Interviewer: The target is ApaG from Bdellovibrio bacteriovorus: MQKTSIPDFQITAKVVYVPSESRPDEGYHFFAYKITITNTGSTPAQLMSRHWVITDALGKKEEVRGPGVVGLQPKIQPGQTFEYDSACPLTTSTGSMVGRYFFVGESGESFSVEVPEFYLIAPLALH

The starting binder is an antibody Fv: VH: QVQLVQSGAEVKKPGASVKVSCKASGYTNISPYSHWVRQAPGQGLEWMGYINTLTGTTKYNEKFKGKATMTSDTSASTAYMELSSLRSDDTAVYYCARPRAQEPVFLYWGQGTTVTVSS VL: DIVMTQSPSTLSASVGDRVTITCKASQSIDIYLAWYQQKPGKAPKLLISDASSLQSGVPSRFSGSGSGTEFTLTISSLQPDDFATYFCQQILVTPNTFGQGTKLEIK

Predicted structure:
Amino acid sequence: MQKTSIPDFQITAKVVYVPSESRPDEGYHFFAYKITITNTGSTPAQLMSRHWVITDALGKKEEVRGPGVVGLQPKIQPGQTFEYDSACPLTTSTGSMVGRYFFVGESGESFSVEVPEFYLIAPLALH
Amino acid sequence: QVQLVQSGAEVKKPGASVKVSCKASGYTNISPYSHWVRQAPGQGLEWMGYINTLTGTTKYNEKFKGKATMTSDTSASTAYMELSSLRSDDTAVYYCARPRAQEPVFLYWGQGTTVTVSS
Amino acid sequence: DIVMTQSPSTLSASVGDRVTITCKASQSIDIYLAWYQQKPGKAPKLLISDASSLQSGVPSRFSGSGSGTEFTLTISSLQPDDFATYFCQQILVTPNTFGQGTKLEIK
């Protein structure tokens, strides 16, 4: 029996291009994203930190690490959903994000949950 | 370059209110979270709270709940903070500040708005 | 709230000196501490994030160290432009509290 089975979390990302914050003619593309984190398991866990890898259309990668999210380290109970908004500006009209959230469980055990890669695509990129 | 330009200095009597504005321009790698920081004369910096300028969602330092009300106008790229029921100890410089996107540190600061409350 | 305590409150030094300013947190904030410089009549300027990461454009004579509850800002060779007030800030959780400030004065 594997002692450190990964608790069940469901994480989704919804991306919106924000024209009012963007300057496409100057190579600035502003994306807002909403992260939804749901504890589908049976035990609570506290979100401690995050890690993002951001890739632009030229393949340039940036890494972002930081505590919790938006000034919080929420303890997420079974069945509970936590949401927050953030932003990712790019100098190319498309790119992607992939990441990981780091948690501490009820017994003090550390684990992480991957956020599958999601894409940042400006509407004008079709031109 | 990102610029945060705040409204001009205000002189108010006790009991009045004041609304400070902070307009963002020169868009680049900037967080949608606009923070407000107070600095009273001879005092340090105090974090007052933030507003998500895209959604209007706010979080306040408990010390300033009921005193400060934060709003935003996304179409004007402007955040606002209103201080109500002013007292002499509300005299301070009020800054808006915004992090880089995804970072919690305050990279971008407005020039500050001095609010003076005198009887 | 996490209380941030800076020392000293005032520090007198000469050009060329090495100076150290300390910041203590009332509970662990891991590495989530920022340092700011503020000159009279100006907004604070970010120097260091995450305890030790130097902001782009900040001179290399500035450095930061520490984790947990104790942090230091060091200026290796003081320049005339460095006479200012310095603040630490914890950036782990809201309210993101600041230290009281350290005024660095010319001797």

Where do they meet?

Designer: The heavy chain covers the target's D85 to P89 strand and reaches R23, Y28, R50 and V70. The light chain lies over G66, P67 and the loop carrying G71 and Q73. Binder residues take H: or L:, target residues have no prefix, and numbering is sequential along each chain. Every structure and outcome here reflects a computed picture of the interface, not an experiment.

Interviewer: The first round is T to V at position L:94. What happens?

Designer: The threonine rests against G71, and their backbones share a hydrogen bond. Valine is predicted to bind far better and becomes the incumbent. The contacts are unchanged, so they don't explain the gain, though a methyl may be easier to bury here than a hydroxyl.

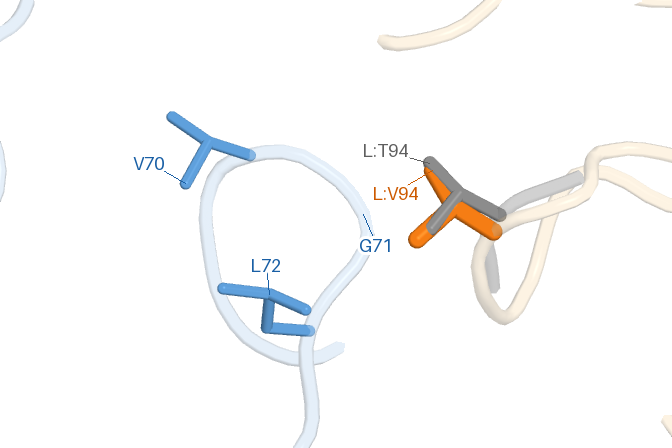
T to V at position L:94 beside V70, G71 and L72, with the old side chain gray, the new orange and the target blue. Only one of the repeated predictions is pictured each time, with dashes for its possible hydrogen bonds; the text follows the consensus of the predictions, so the two can differ.

Interviewer: And I to Y at position L:91?

Designer: The isoleucine only grazes P67. Tyrosine comes out far behind in the prediction. It presses on P67, but heavy-chain contacts with V70, A87 and P89 disappear, suggesting that its bulk disturbs the fit elsewhere.

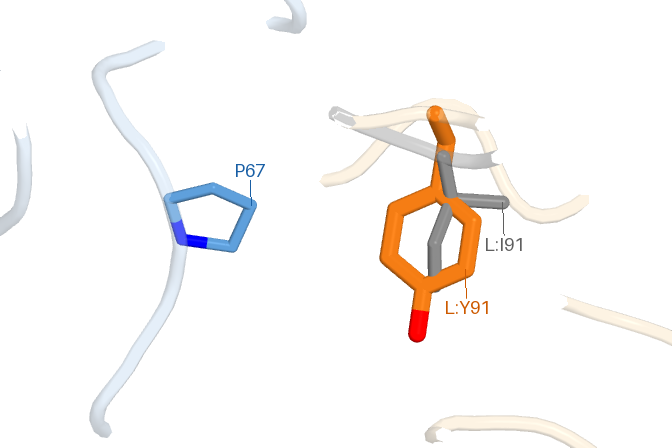
I to Y at position L:91, with P67.

Interviewer: What about P to F at position H:32?

Designer: The proline sits against A87. This substitution is a large predicted loss, with no reliable placement of the binder. The ring may be too big, or the loop may need proline's rigidity.

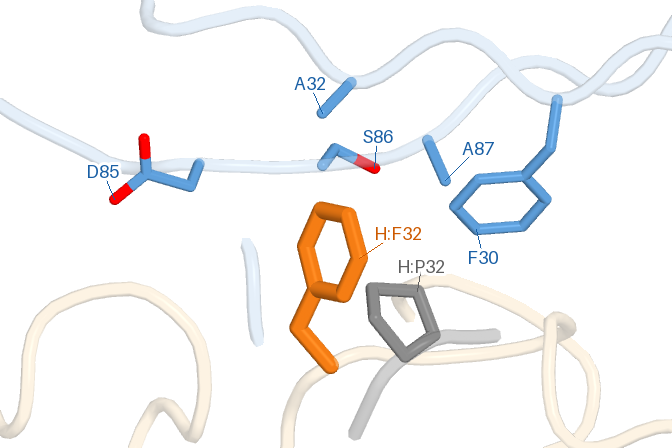
P to F at position H:32, with D85, S86 and A87.

Interviewer: How does I to Y at position H:30 fare?

Designer: The isoleucine brushes Y28, F30 and P89. Tyrosine is predicted to bind worse. It hydrogen-bonds to E21, but H:Q102 loses its bonds to R50 and A87, which looks like a poor exchange.

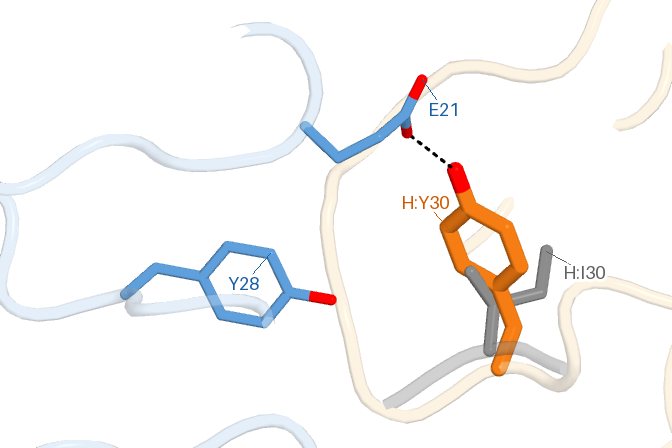
I to Y at position H:30, with E21 and Y28.

Interviewer: And N to E at position H:52?

Designer: The asparagine lightly touches D85. Glutamate is predicted to diminish binding sharply, and the binder's position becomes uncertain. Repulsion between the two carboxylates is a plausible cause.

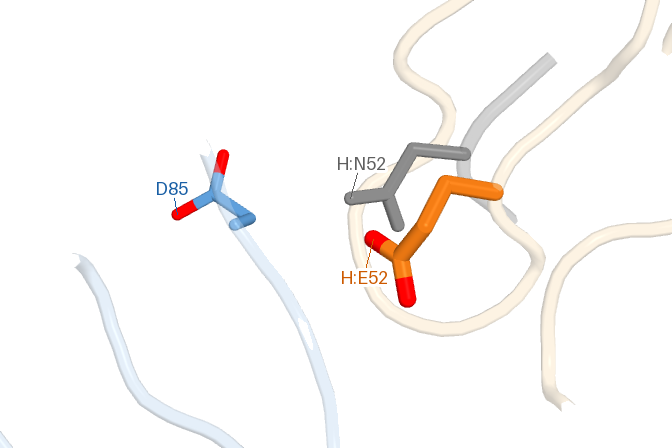
N to E at position H:52, with D85.

Interviewer: What does N to S at position H:29 do?

Designer: The asparagine leans on P89. The prediction is about level, so the incumbent stays. Serine only skims Y28 and P89, suggesting that close packing here contributes little.

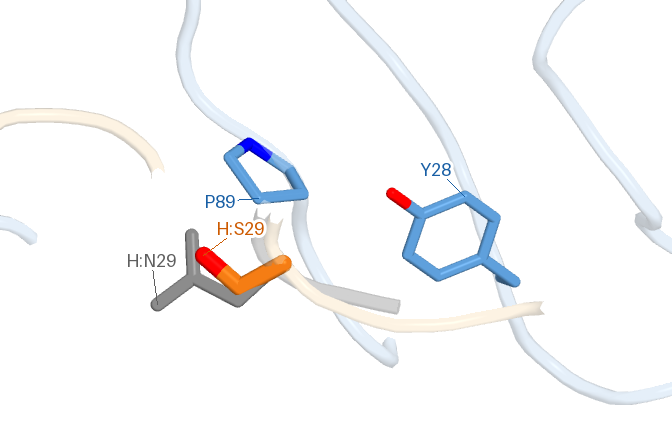
N to S at position H:29, with Y28 and P89.

Interviewer: What about Y to K at position H:33?

Designer: The tyrosine lies against V70 and hydrogen-bonds to the backbone of D85. Lysine is predicted to bind far worse, and no dependable arrangement emerges. Despite the acid nearby, a flexible cation probably cannot replace a ring that both packs and positions a hydroxyl.

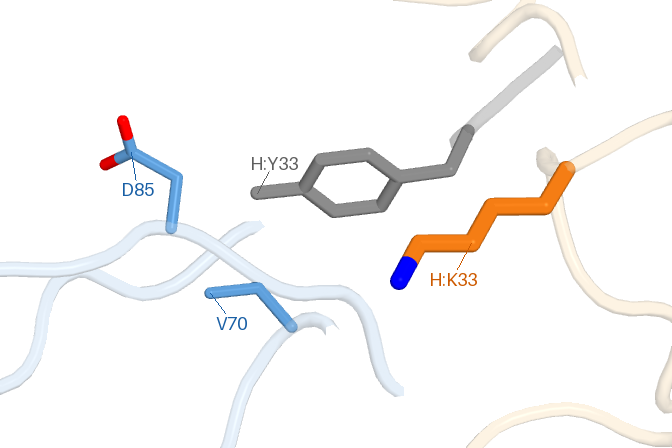
Y to K at position H:33, with V70 and D85.

Interviewer: And Y to F at position L:32?

Designer: The tyrosine covers G66 and P67. Removing its hydroxyl brings a large predicted loss. Phenylalanine covers the same residues, so the local contacts offer no explanation, although the heavy chain gives up packing on R23 and P89.

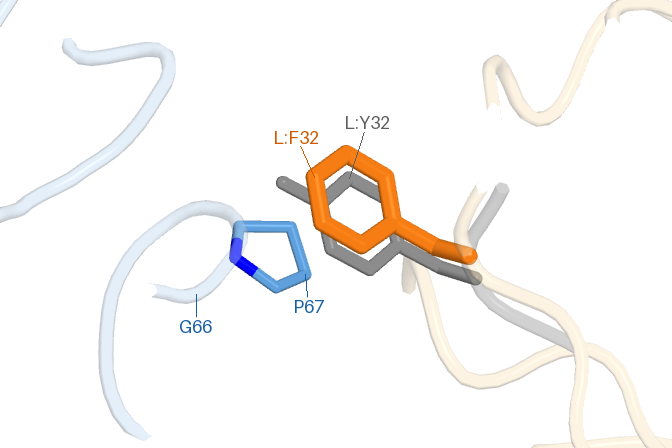
Y to F at position L:32, with G66 and P67.

Interviewer: How does Q to F at position H:102 go?

Designer: The glutamine's backbone hydrogen-bonds to R50, and its side chain to the backbone of A87. Phenylalanine falls far behind in the prediction, leaving the binding mode unresolved. Its side chain cannot make the A87 bond, which likely removes an anchor.

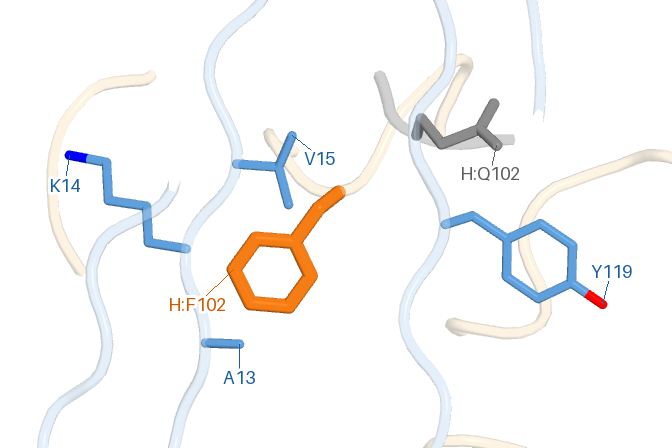
Q to F at position H:102, with the old binder laid onto the new pose and A13, K14, V15 and Y119 drawn.

Interviewer: What about N to Y at position H:52?

Designer: The asparagine still just reaches D85. Tyrosine is predicted to bind much worse. It settles against D85, but H:Y50 loses its bond to V70 and H:A101 leaves P89. Taken with glutamate, this suggests little tolerance for larger side chains.

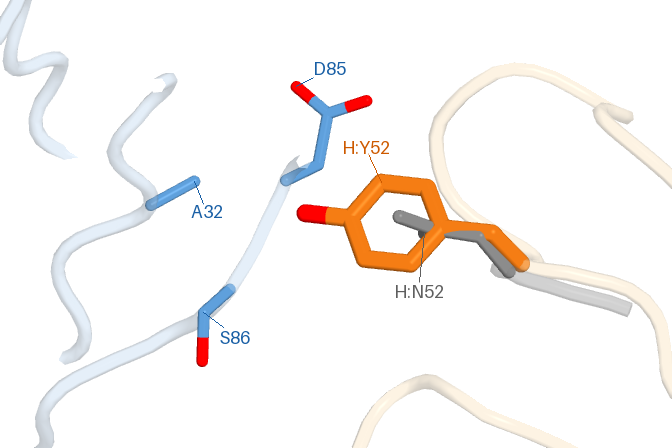
N to Y at position H:52, with A32, D85 and S86.

Interviewer: And V to Y at position L:94?

Designer: The valine holds G71 through packing and the backbone hydrogen bond. The predicted loss is large, and the binder cannot be placed with confidence. This spot seems to suit a compact nonpolar group, with no room for a ring.

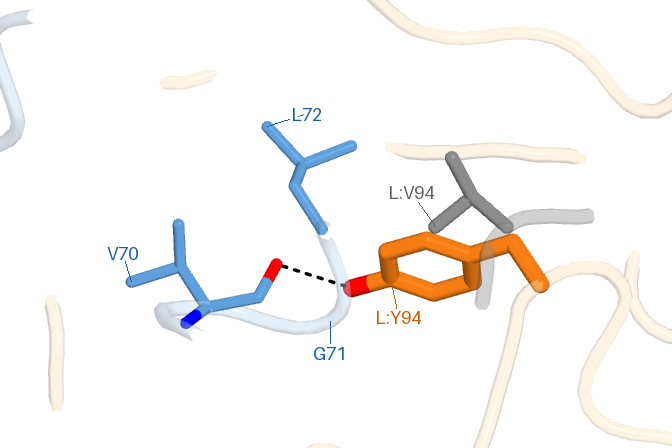
V to Y at position L:94, with V70, G71 and L72.

Interviewer: What comes of L to W at position H:54?

Designer: The leucine makes glancing contact with V18, E21, F30 and A32. Tryptophan is predicted to diminish binding greatly. It meets A32 and D85, but the binder shifts, and H:Y27 and H:T28 lose contacts with R23 and Y28. The indole probably fits only by displacing the antibody.

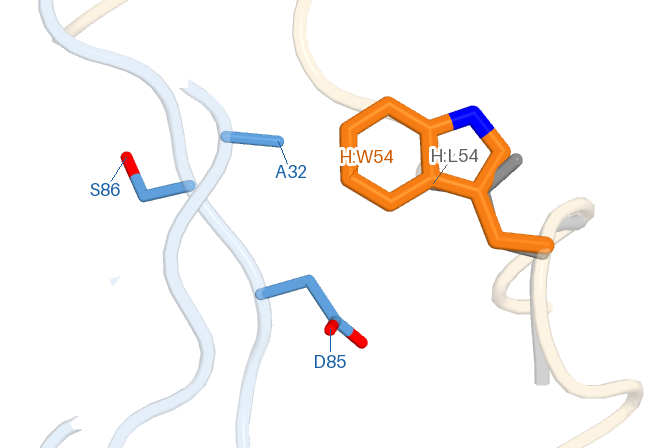
L to W at position H:54, with the old binder laid onto the new pose and A32, D85 and S86 drawn.

Interviewer: And V to S at position L:93?

Designer: The valine rests on Q73. Predicted binding is essentially unchanged, and the incumbent keeps valine. Serine merely brushes G71, while H:Y27 gains contacts with E26. Either those compensate or the Q73 contact matters little.

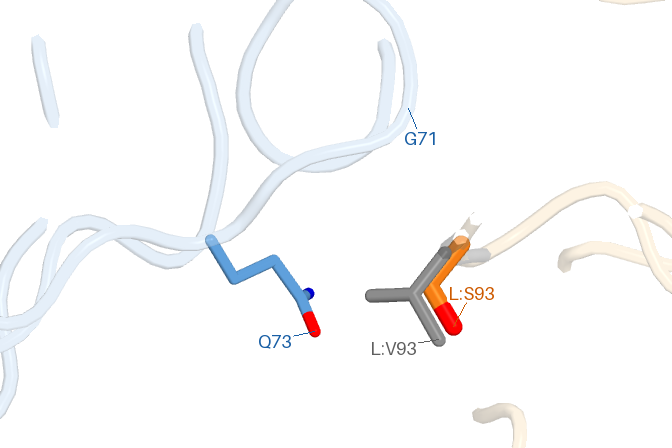
V to S at position L:93, with G71 and Q73.

Interviewer: How about Y to R at position H:33?

Designer: The tyrosine links V70 and the D85 backbone. Arginine comes out far behind in the prediction. It only grazes V70, D85 and S86 and forms no salt bridge, so its charge apparently cannot repay the lost packing and hydrogen bond.

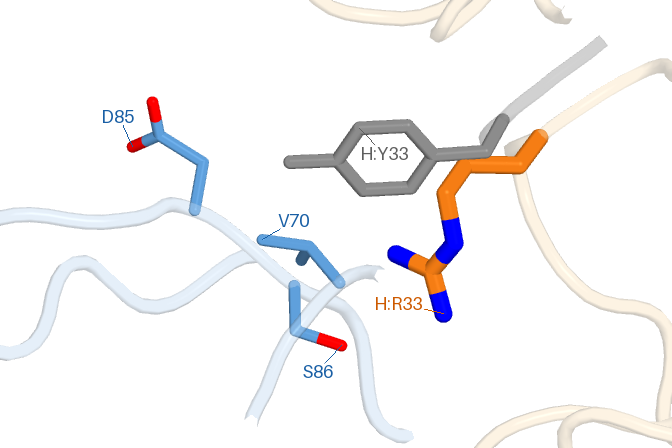
Y to R at position H:33, with V70, D85 and S86.

Interviewer: And Y to V at position H:33?

Designer: The same V70 and D85 contacts are at stake. Valine is predicted to bind far worse, with no trustworthy pose. Hydrophobicity alone seems insufficient without tyrosine's reach and hydroxyl.

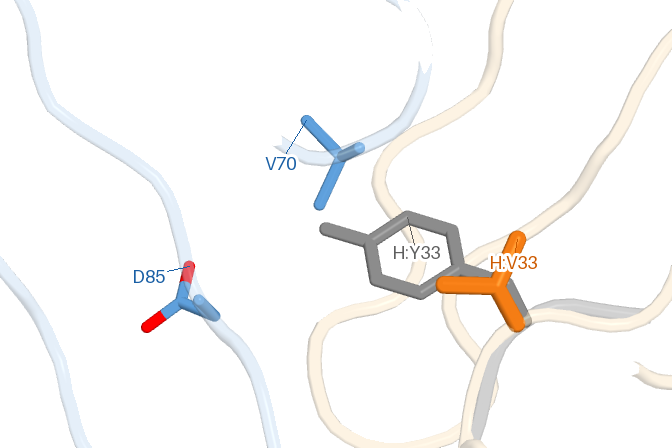
Y to V at position H:33, with V70 and D85.

Interviewer: What about N to Y at position L:96?

Designer: The asparagine has no consistent contact with the target. Tyrosine is predicted to boost binding and joins L:V94 in the incumbent. It lies against G71 and hydrogen-bonds to its backbone, probably spanning a gap that asparagine is too short to cross.

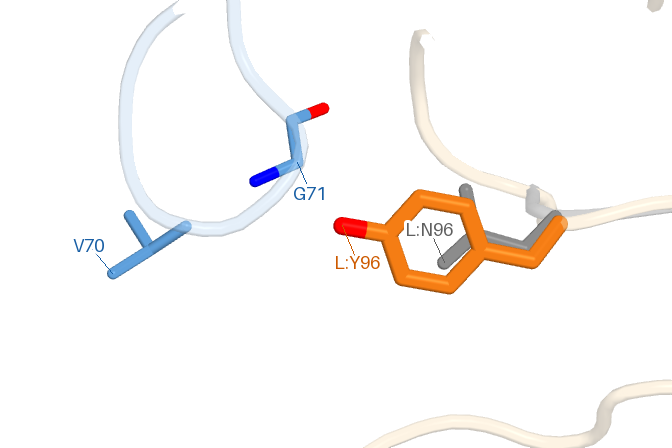
N to Y at position L:96, with V70 and G71.

Interviewer: And N to Y at position H:29?

Designer: The asparagine sits on P89. This round is a predicted loss. Tyrosine contacts both P89 and T91, but H:Q102 loses a hydrogen bond to the target's Y33. The added bulk may unsettle the neighboring loop.

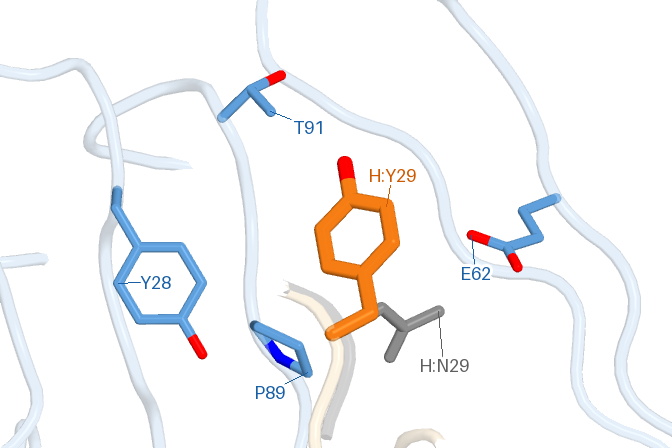
N to Y at position H:29, with Y28, E62, P89 and T91.

Interviewer: What does P to D at position H:104 do?

Designer: The proline lies against P67. Aspartate comes out ahead in the prediction and is carried forward. It forms a salt bridge with R50, the likely source of the gain. Elsewhere, H:N52 bonds to the D85 backbone and H:P32 meets S86, while H:N29 loses its packing on P89.

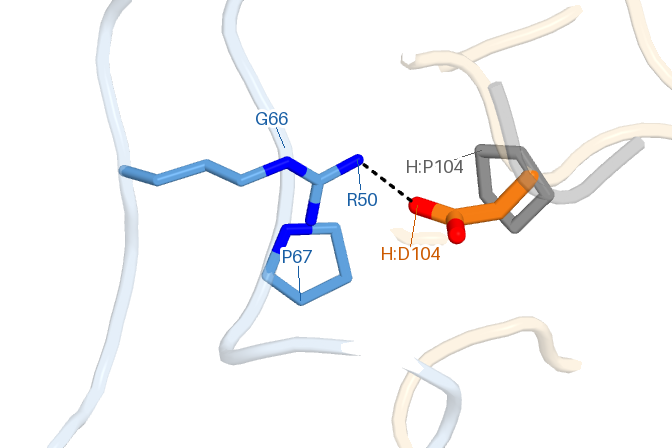
P to D at position H:104, with R50, G66 and P67.

Interviewer: Which design is best overall?

Designer: The one combining L:V94, L:Y96 and H:D104, which is predicted to bind far better than the start, with a confidently modelled interface: VH: QVQLVQSGAEVKKPGASVKVSCKASGYTNISPYSHWVRQAPGQGLEWMGYINTLTGTTKYNEKFKGKATMTSDTSASTAYMELSSLRSDDTAVYYCARPRAQEDVFLYWGQGTTVTVSS VL: DIVMTQSPSTLSASVGDRVTITCKASQSIDIYLAWYQQKPGKAPKLLISDASSLQSGVPSRFSGSGSGTEFTLTISSLQPDDFATYFCQQILVVPYTFGQGTKLEIK

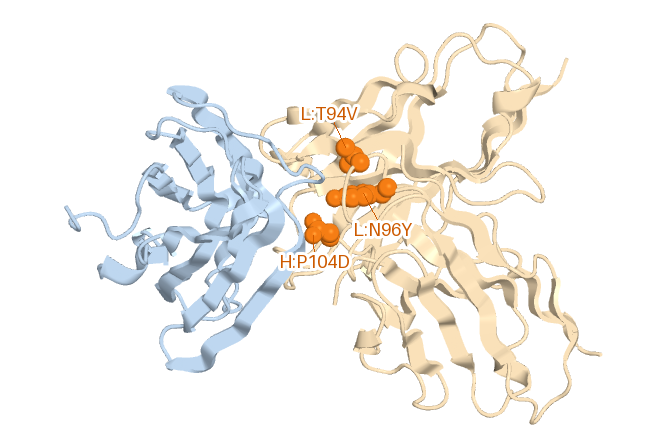
The whole final complex, with the target pale blue, the binder pale orange and side chains that differ from the start as orange spheres.

Interviewer: So what does this target want from a binder?

Designer: The predictions favor hydrogen bonds to its exposed backbone, supported by close packing. Around V70 and G71, that means a compact nonpolar residue at L:94 and tyrosines at L:96 and H:50. Along the D85 to P89 strand, it means tyrosine at H:33, asparagine at H:52, glutamine at H:102 and proline at H:32. They also favor an acid at H:104 to pair with R50, and tyrosine over phenylalanine at L:32, against G66 and P67.

Serine is tolerated at H:29 and L:93. The predictions disfavor charges placed near D85, whether positive at H:33 or negative at H:52, and bulky aromatics at H:29, H:30, H:32, H:52, H:54, H:102, L:91 and L:94. The only added ring with a predicted gain is at L:96, where it replaces a residue with no steady contact and reaches the target's backbone.